Scientist: The target is the FAD-binding FR-type domain of Xylella fastidiosa flavohemoprotein: IHWRRFVISKRIPESETITSFMLHPEDGGPVVPHQAGQYLTFRFDAAGMPGMKRNYSISCGPNSDHYRITVKREHGTGASAFLHDQAKVGTIIECTPPVGDFFLP

The starting binder is a nanobody: EVQLVESGGGLVQPGGSLTLSCAASGSISSFSSLAWYRQAPGKKRELVAGIFGGRLIIYMDSVKGRFTISRDNAKNSVYLQMNSLRAEDTAVYYCAASAKLSRFYSLDYWGQGTLVTVSS

Here is the predicted structure of the unmutated complex.
Amino acid sequence: IHWRRFVISKRIPESETITSFMLHPEDGGPVVPHQAGQYLTFRFDAAGMPGMKRNYSISCGPNSDHYRITVKREHGTGASAFLHDQAKVGTIIECTPPVGDFFLP
Amino acid sequence: EVQLVESGGGLVQPGGSLTLSCAASGSISSFSSLAWYRQAPGKKRELVAGIFGGRLIIYMDSVKGRFTISRDNAKNSVYLQMNSLRAEDTAVYYCAASAKLSRFYSLDYWGQGTLVTVSS
């Protein structure tokens, strides 16, 4: 499993409690195009939450340039709170390539 | 075999300006990302400004409007123009780059750093 660094390139408020985040690779290379229904697994060790991982569904259409995730802020502290309250355009977050079975026979 | 060498650091008073330069030994057109990072004493290294995927320019919020990243392919250089400097901008500044190769997942090349001190 390879963790890849992404820069948050845009924050898009969707509602009072929901924000979308555009993610571009820090390395500038292409992303693996996802399939519908796939998600990314994020780790938050660098944000001071060692061992915390969360899955967020990819909310944009498949492409080779970027991903978008859409995150509801949950009560209290944790990954969604960090993303909503602390993360800014320019913040680096780490995730896997797209995961999840979508096309099974 | 790619080398990145920063220059232009120094001591400057608050409100002053500096231009940091990063000279590359290879063609910078072969890099997919070019960025400036900084690290203040006791703090983690943080992105200051970057050109990602050749076209996406990102600035950290605290430098937006004061700093400008640019590249000059003919001079094989990347620059950081820093205006309206503040004490909190004091840090070692690093030039970093990623090669235009599939399957790279990190910035592969880093300079040695240049110190910027903003002090009255």

Where does it sit?

Colleague: Across the target's Glu26, Asp27 and Gly28 loop and the neighbouring strands, numbering each chain sequentially. Binder Ser32 and Ser33 in CDR1 and Ser98 in CDR3 hydrogen-bond to that loop's backbone, framework Tyr37 bonds to Glu26, and CDR2 rests on the strands. All structures and binding outcomes here are computed, and only experiments could confirm them.

Scientist: Does S106N favour binding or disfavour it?

Colleague: The prediction disfavours it. Serine and asparagine at this CDR3 position both only graze target Asp27. Binder Tyr105 even gains contact with target Gly29 and Pro30, so the contacts don't explain the loss.

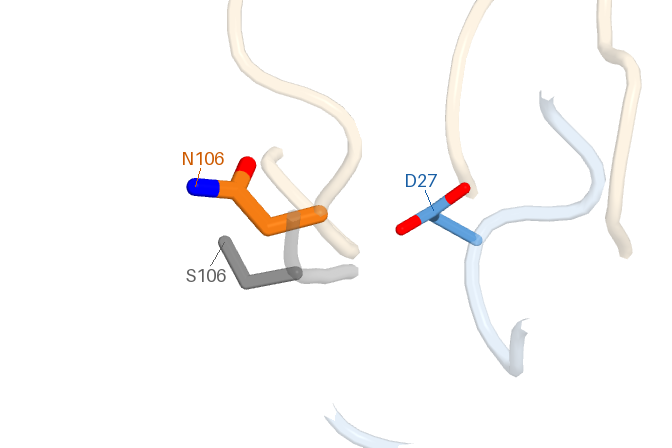
S106N beside target Asp27, with the old side chain gray, the new one orange and the target blue. Each close-up shows one of several predicted models, with close polar atoms joined by dashes; the text counts only contacts that most of the models share.

Scientist: What follows from I58S+F104Q+Y105D?

Colleague: Decline, predicted to be large. Beforehand, CDR2's Ile58 lies against target Val7 and Ser9, while in CDR3 Phe104 brushes target Asp27 and Tyr105 meets target Arg4. Afterwards, the binder has no reliable placement. Losing nonpolar surface may be responsible, but no single swap can be blamed.

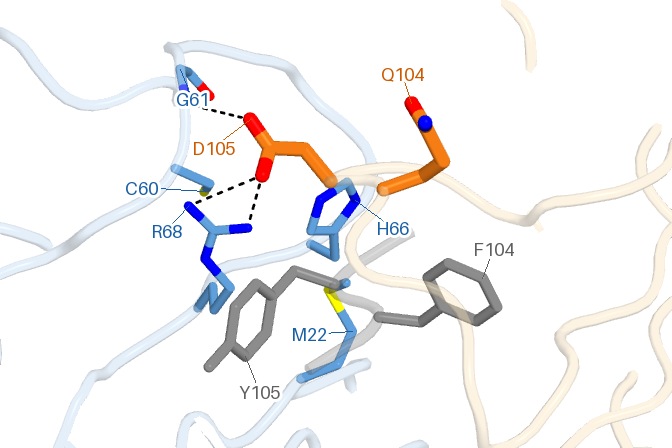
Y105D and F104Q, with the old binder overlaid on the new pose, near target Met22, Cys60, Gly61, His66 and Arg68.

Scientist: If F104Y were the only difference from the running best, would binding remain the same?

Colleague: Yes, roughly, as modelled. Where phenylalanine skims target Asp27, tyrosine hydrogen-bonds to target Arg4 and the Pro30 backbone. Losses elsewhere, including binder Ser98's bond to the loop, may offset that. The starting design stays.

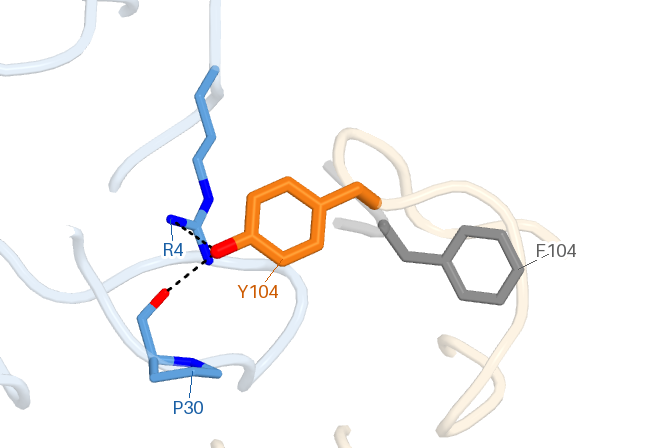
F104Y with target Arg4 and Pro30.

Scientist: How does S98H+Y105F+L107N change affinity?

Colleague: It probably lowers it sharply, with no dependable pose predicted. These CDR3 residues originally touch target Asp27, Arg4 and Glu26, respectively. Size and polarity change together across them, so the cause is unresolved.

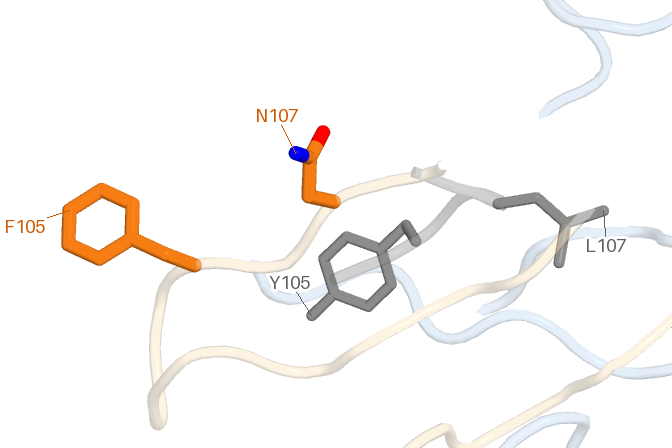
Y105F and L107N, with the old binder overlaid on the new pose.

Scientist: Is F52H favourable or unfavourable?

Colleague: Strongly unfavourable in the prediction. CDR2's Phe52 presses against target Val7 and Glu26, whereas the histidine design finds no convincing position. A smaller, more polar ring is presumably a poor partner for valine.

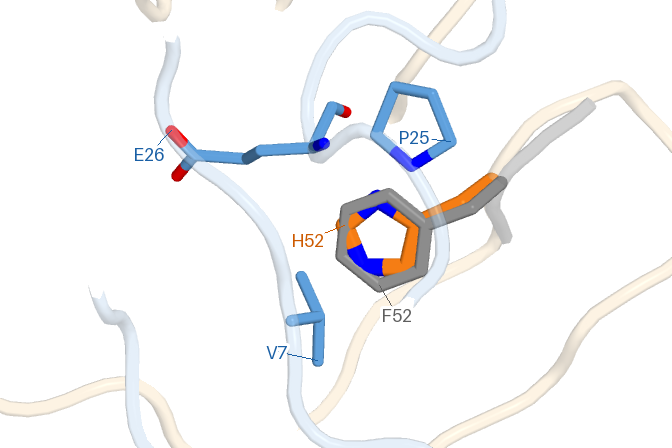
F52H with target Val7, Pro25 and Glu26.

Scientist: Give me a verdict on K100A+F104Y+D108Y.

Colleague: Improvement, as computed, making this the running best. In CDR3, neither Lys100 nor Asp108 has a lasting target contact. Now Ala100 lightly touches the target, Tyr104 shifts to target Pro97, and Tyr108 lies against target Arg5 and Glu26. Binder Arg103 also reaches target Val32, though Tyr105 leaves target Arg4. Trading a negative charge for a ring near an acidic loop plausibly helps, but this design cannot apportion credit.

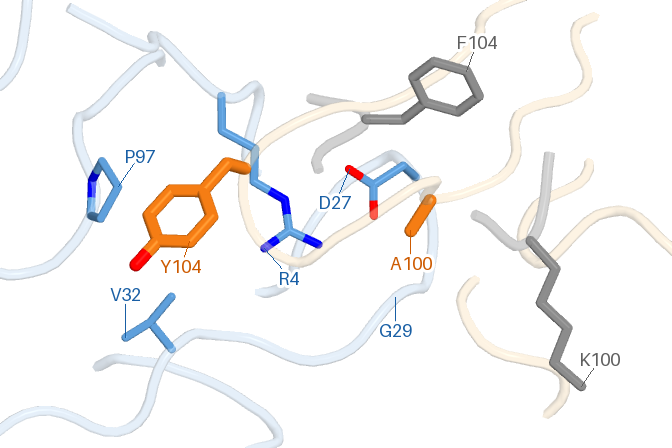
F104Y and K100A, with the old binder overlaid on the new pose, near target Arg4, Asp27, Gly29, Val32 and Pro97.

Scientist: With G53Y+S98K+Y105T added, would binding stay the same?

Colleague: No, it is expected to fall steeply. In the running best, CDR2's Gly53 grazes target Gly28, Ser98 bonds to the target's Glu26 backbone, and Tyr105 rests on target His2. No trustworthy pose survives the swaps. Crowding at the loop and loss of a ring are both possible causes.

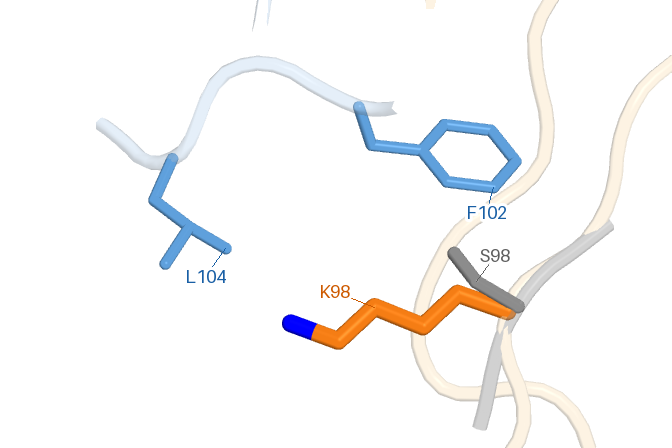
S98K, with the old binder overlaid on the new pose, near target Phe102 and Leu104.

Scientist: What does S33Y do to affinity?

Colleague: It greatly lowers predicted affinity. Ser33 hydrogen-bonds to the backbone of target Glu26 and Gly28, and with tyrosine the binder's placement becomes uncertain. Tyrosine keeps a hydroxyl, but on a long, rigid side chain that probably cannot fit so near the loop.

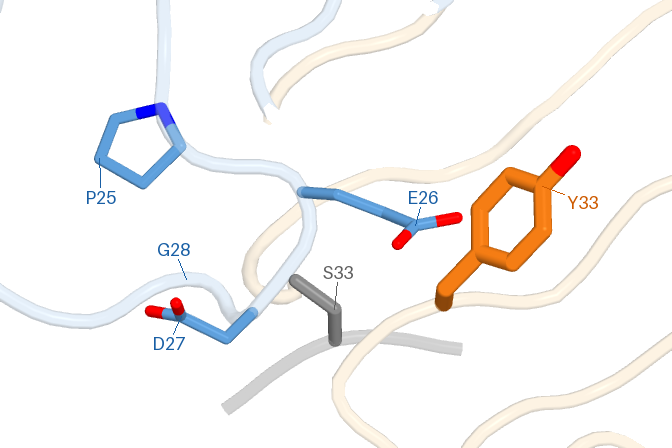
S33Y with target Pro25, Glu26, Asp27 and Gly28.

Scientist: Does F52Y+L56N+A99N help binding or hinder it?

Colleague: It hinders modelled binding. Tyr52 keeps phenylalanine's partners and adds target Gly28, but CDR2's Asn56 only skims target His24, where leucine sits firmly. CDR3's Asn99 loses alanine's faint touch on target Asp27, and hydrogen bonds to the loop rearrange. Any of these could contribute.

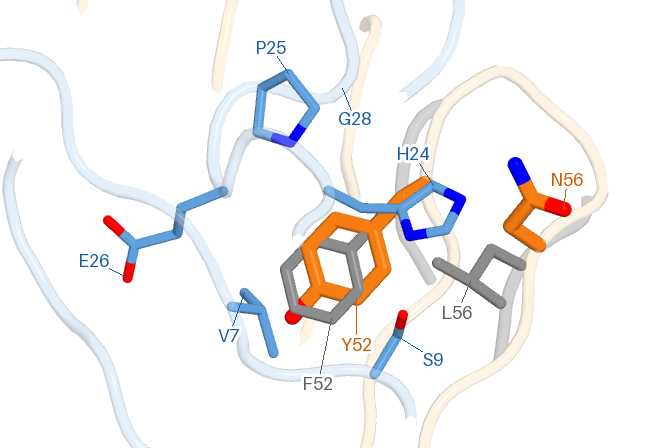
F52Y and L56N with target Val7, Ser9, His24, Pro25, Glu26 and Gly28.

Scientist: Sum up S106A.

Colleague: Improvement, by prediction, and it joins the running best. Alanine stays against target Asp27 but gives up serine's hydrogen bond to it, while binder Ser33 and Ser98 also lose bonds to the loop. The contacts offer no clear reason for the gain. Perhaps serine's bond does not repay the cost of stripping water from its hydroxyl.

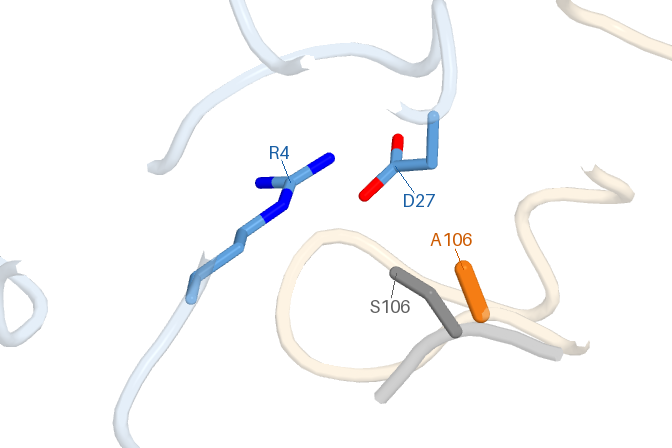
S106A with target Arg4 and Asp27.

Scientist: If L56N were the only change, would binding hold steady?

Colleague: No, computed binding drops heavily. Leu56 covers target His24, and the asparagine design has no well-defined pose, suggesting that the histidine ring needs a nonpolar partner. The earlier combination containing L56N suffers less, so the surrounding sequence seems to matter.

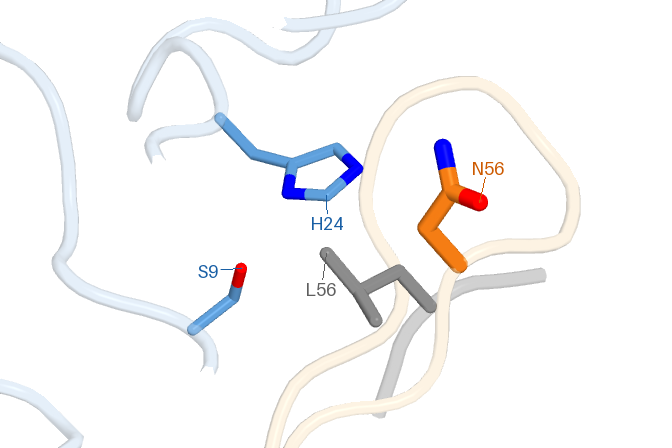
L56N with target Ser9 and His24.

Scientist: How does S98I change affinity?

Colleague: It raises predicted affinity and is carried forward. Ser98 by now only leans on target Asp27, without a hydrogen bond, while isoleucine spans Glu26 and Asp27. Binder Ser33 regains bonds to the loop, and Arg103 bonds to the target's Val31 backbone. Even acidic residues have carbon surfaces, which isoleucine probably covers better.

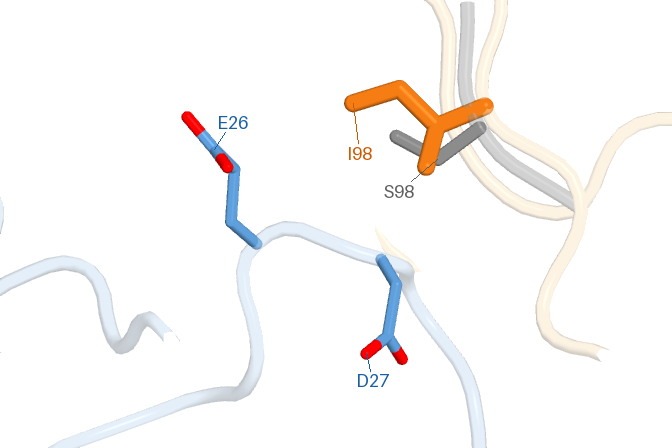
S98I with target Glu26 and Asp27.

Scientist: Does F52Y alone favour binding or disfavour it?

Colleague: It disfavours it, as modelled. Either ring contacts target Val7 and Glu26, and the design gains contacts elsewhere, so these don't account for the decline. Together with F52H, it suggests that this spot dislikes added polarity.

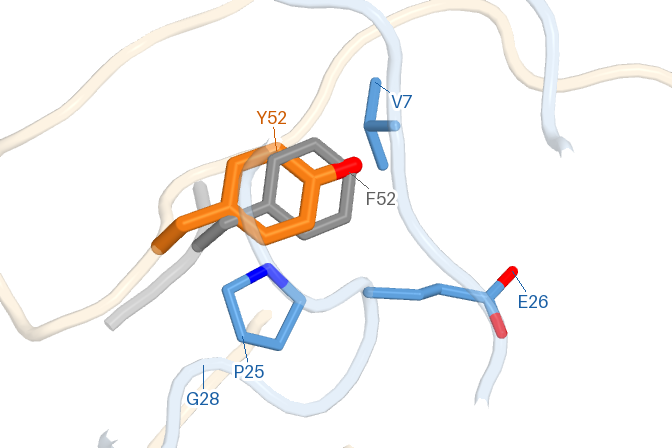
F52Y with target Val7, Pro25, Glu26 and Gly28.

Scientist: What is the effect of I58V?

Colleague: None, to judge by the prediction. Ile58 now touches target Ser9, and valine touches both Ser9 and Val7. A shorter branched, nonpolar side chain seems sufficient, but the running best keeps isoleucine.

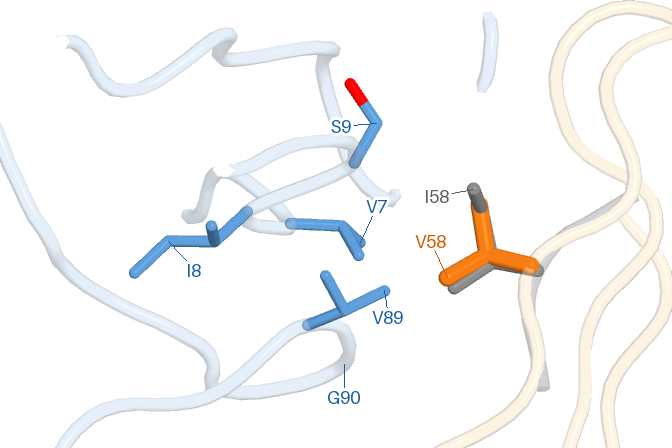
I58V with target Val7, Ile8, Ser9, Val89 and Gly90.

Scientist: Would binding remain the same with just Y108D?

Colleague: No, a large decrease is predicted. Tyr108 both rests on and hydrogen-bonds to target Glu26, and restoring aspartate leaves no credible pose. Losing the ring and bringing like charges together could each hurt. The starting design does dock with Asp108, so this dependence on tyrosine may reflect the other swaps now present.

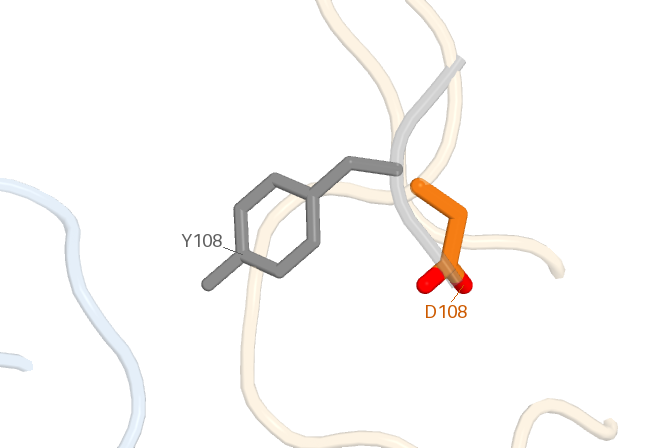
Y108D, with the old binder overlaid on the new pose.

Scientist: How does A106R affect affinity?

Colleague: It leaves computed affinity about unchanged, so alanine stays. Arginine adds a salt bridge to the contact with target Asp27, but approaches the positive target Arg4, and binder Arg103 loses contacts. These effects may cancel. Its tolerance also argues against small size alone explaining alanine's benefit.

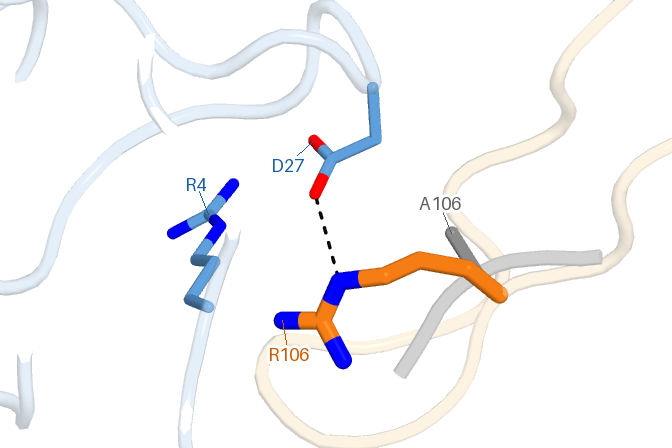
A106R with target Arg4 and Asp27.

Scientist: Does S33H+F52M+A106R work for binding or against it?

Colleague: Heavily against, in the prediction. Ser33's bonds to the loop, Phe52's fit on target Val7 and Ala106's contact with target Asp27 give way to an uncertain placement. Since A106R alone is neutral, suspicion falls on the other swaps, separately or together.

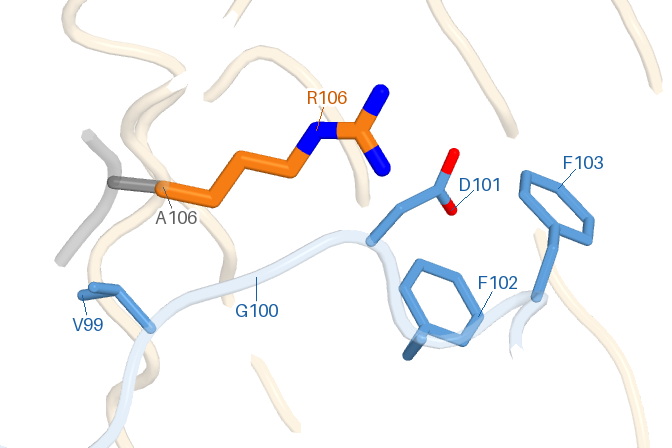
A106R, with the old binder overlaid on the new pose, near target Val99, Gly100, Asp101, Phe102 and Phe103.

Scientist: Describe the consequence of Y104T.

Colleague: None, or nearly none, as computed. Tyr104 lies against target His2, Val32 and Pro97, while threonine keeps only His2. The ring's wider reach apparently adds little, though tyrosine is retained.

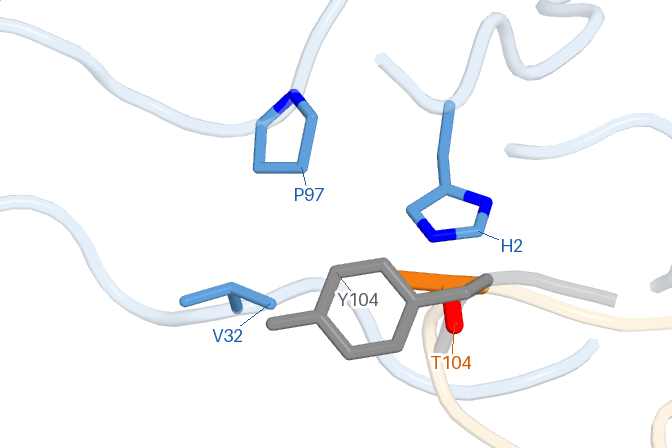
Y104T with target His2, Val32 and Pro97.

Scientist: Which design is best overall?

Colleague: The one carrying S98I+K100A+F104Y+S106A+D108Y, predicted to bind far better than the start: EVQLVESGGGLVQPGGSLTLSCAASGSISSFSSLAWYRQAPGKKRELVAGIFGGRLIIYMDSVKGRFTISRDNAKNSVYLQMNSLRAEDTAVYYCAAIAALSRYYALYYWGQGTLVTVSS

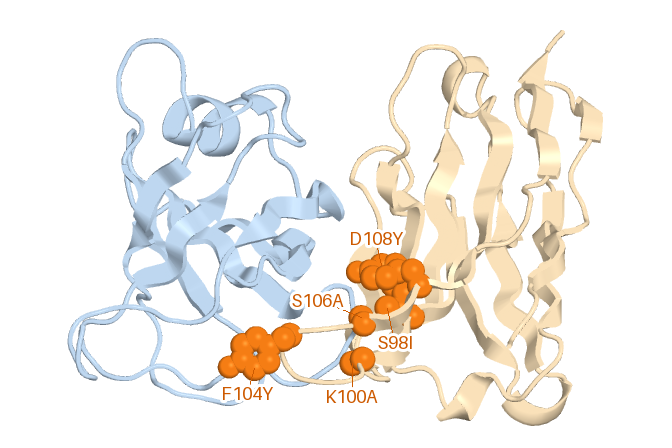
The whole final complex, with the target pale blue, the binder pale orange and side chains that differ from the start as orange spheres.

Scientist: What does this target want from a binder?

Colleague: The predictions favour gripping its Glu26 to Gly28 loop with both hydrogen bonds and close packing. On the binder, that means a small serine at 33 to reach the backbone, nonpolar isoleucine at 98, and tyrosine at 108 against target Glu26. At 106, alanine beats serine, and arginine does about as well as alanine. Binder Ser32 and Tyr37 also bond to the loop, though neither is varied.

Over the strands, the predictions favour nonpolar side chains: binder Phe52 on target Val7 and binder Leu56 on target His24. There is more freedom at 58, which accepts valine, and at 104, which needs no ring. They argue against bulk at 33, polar replacements at 52 or 56, asparagine at 106 and aspartate at 108.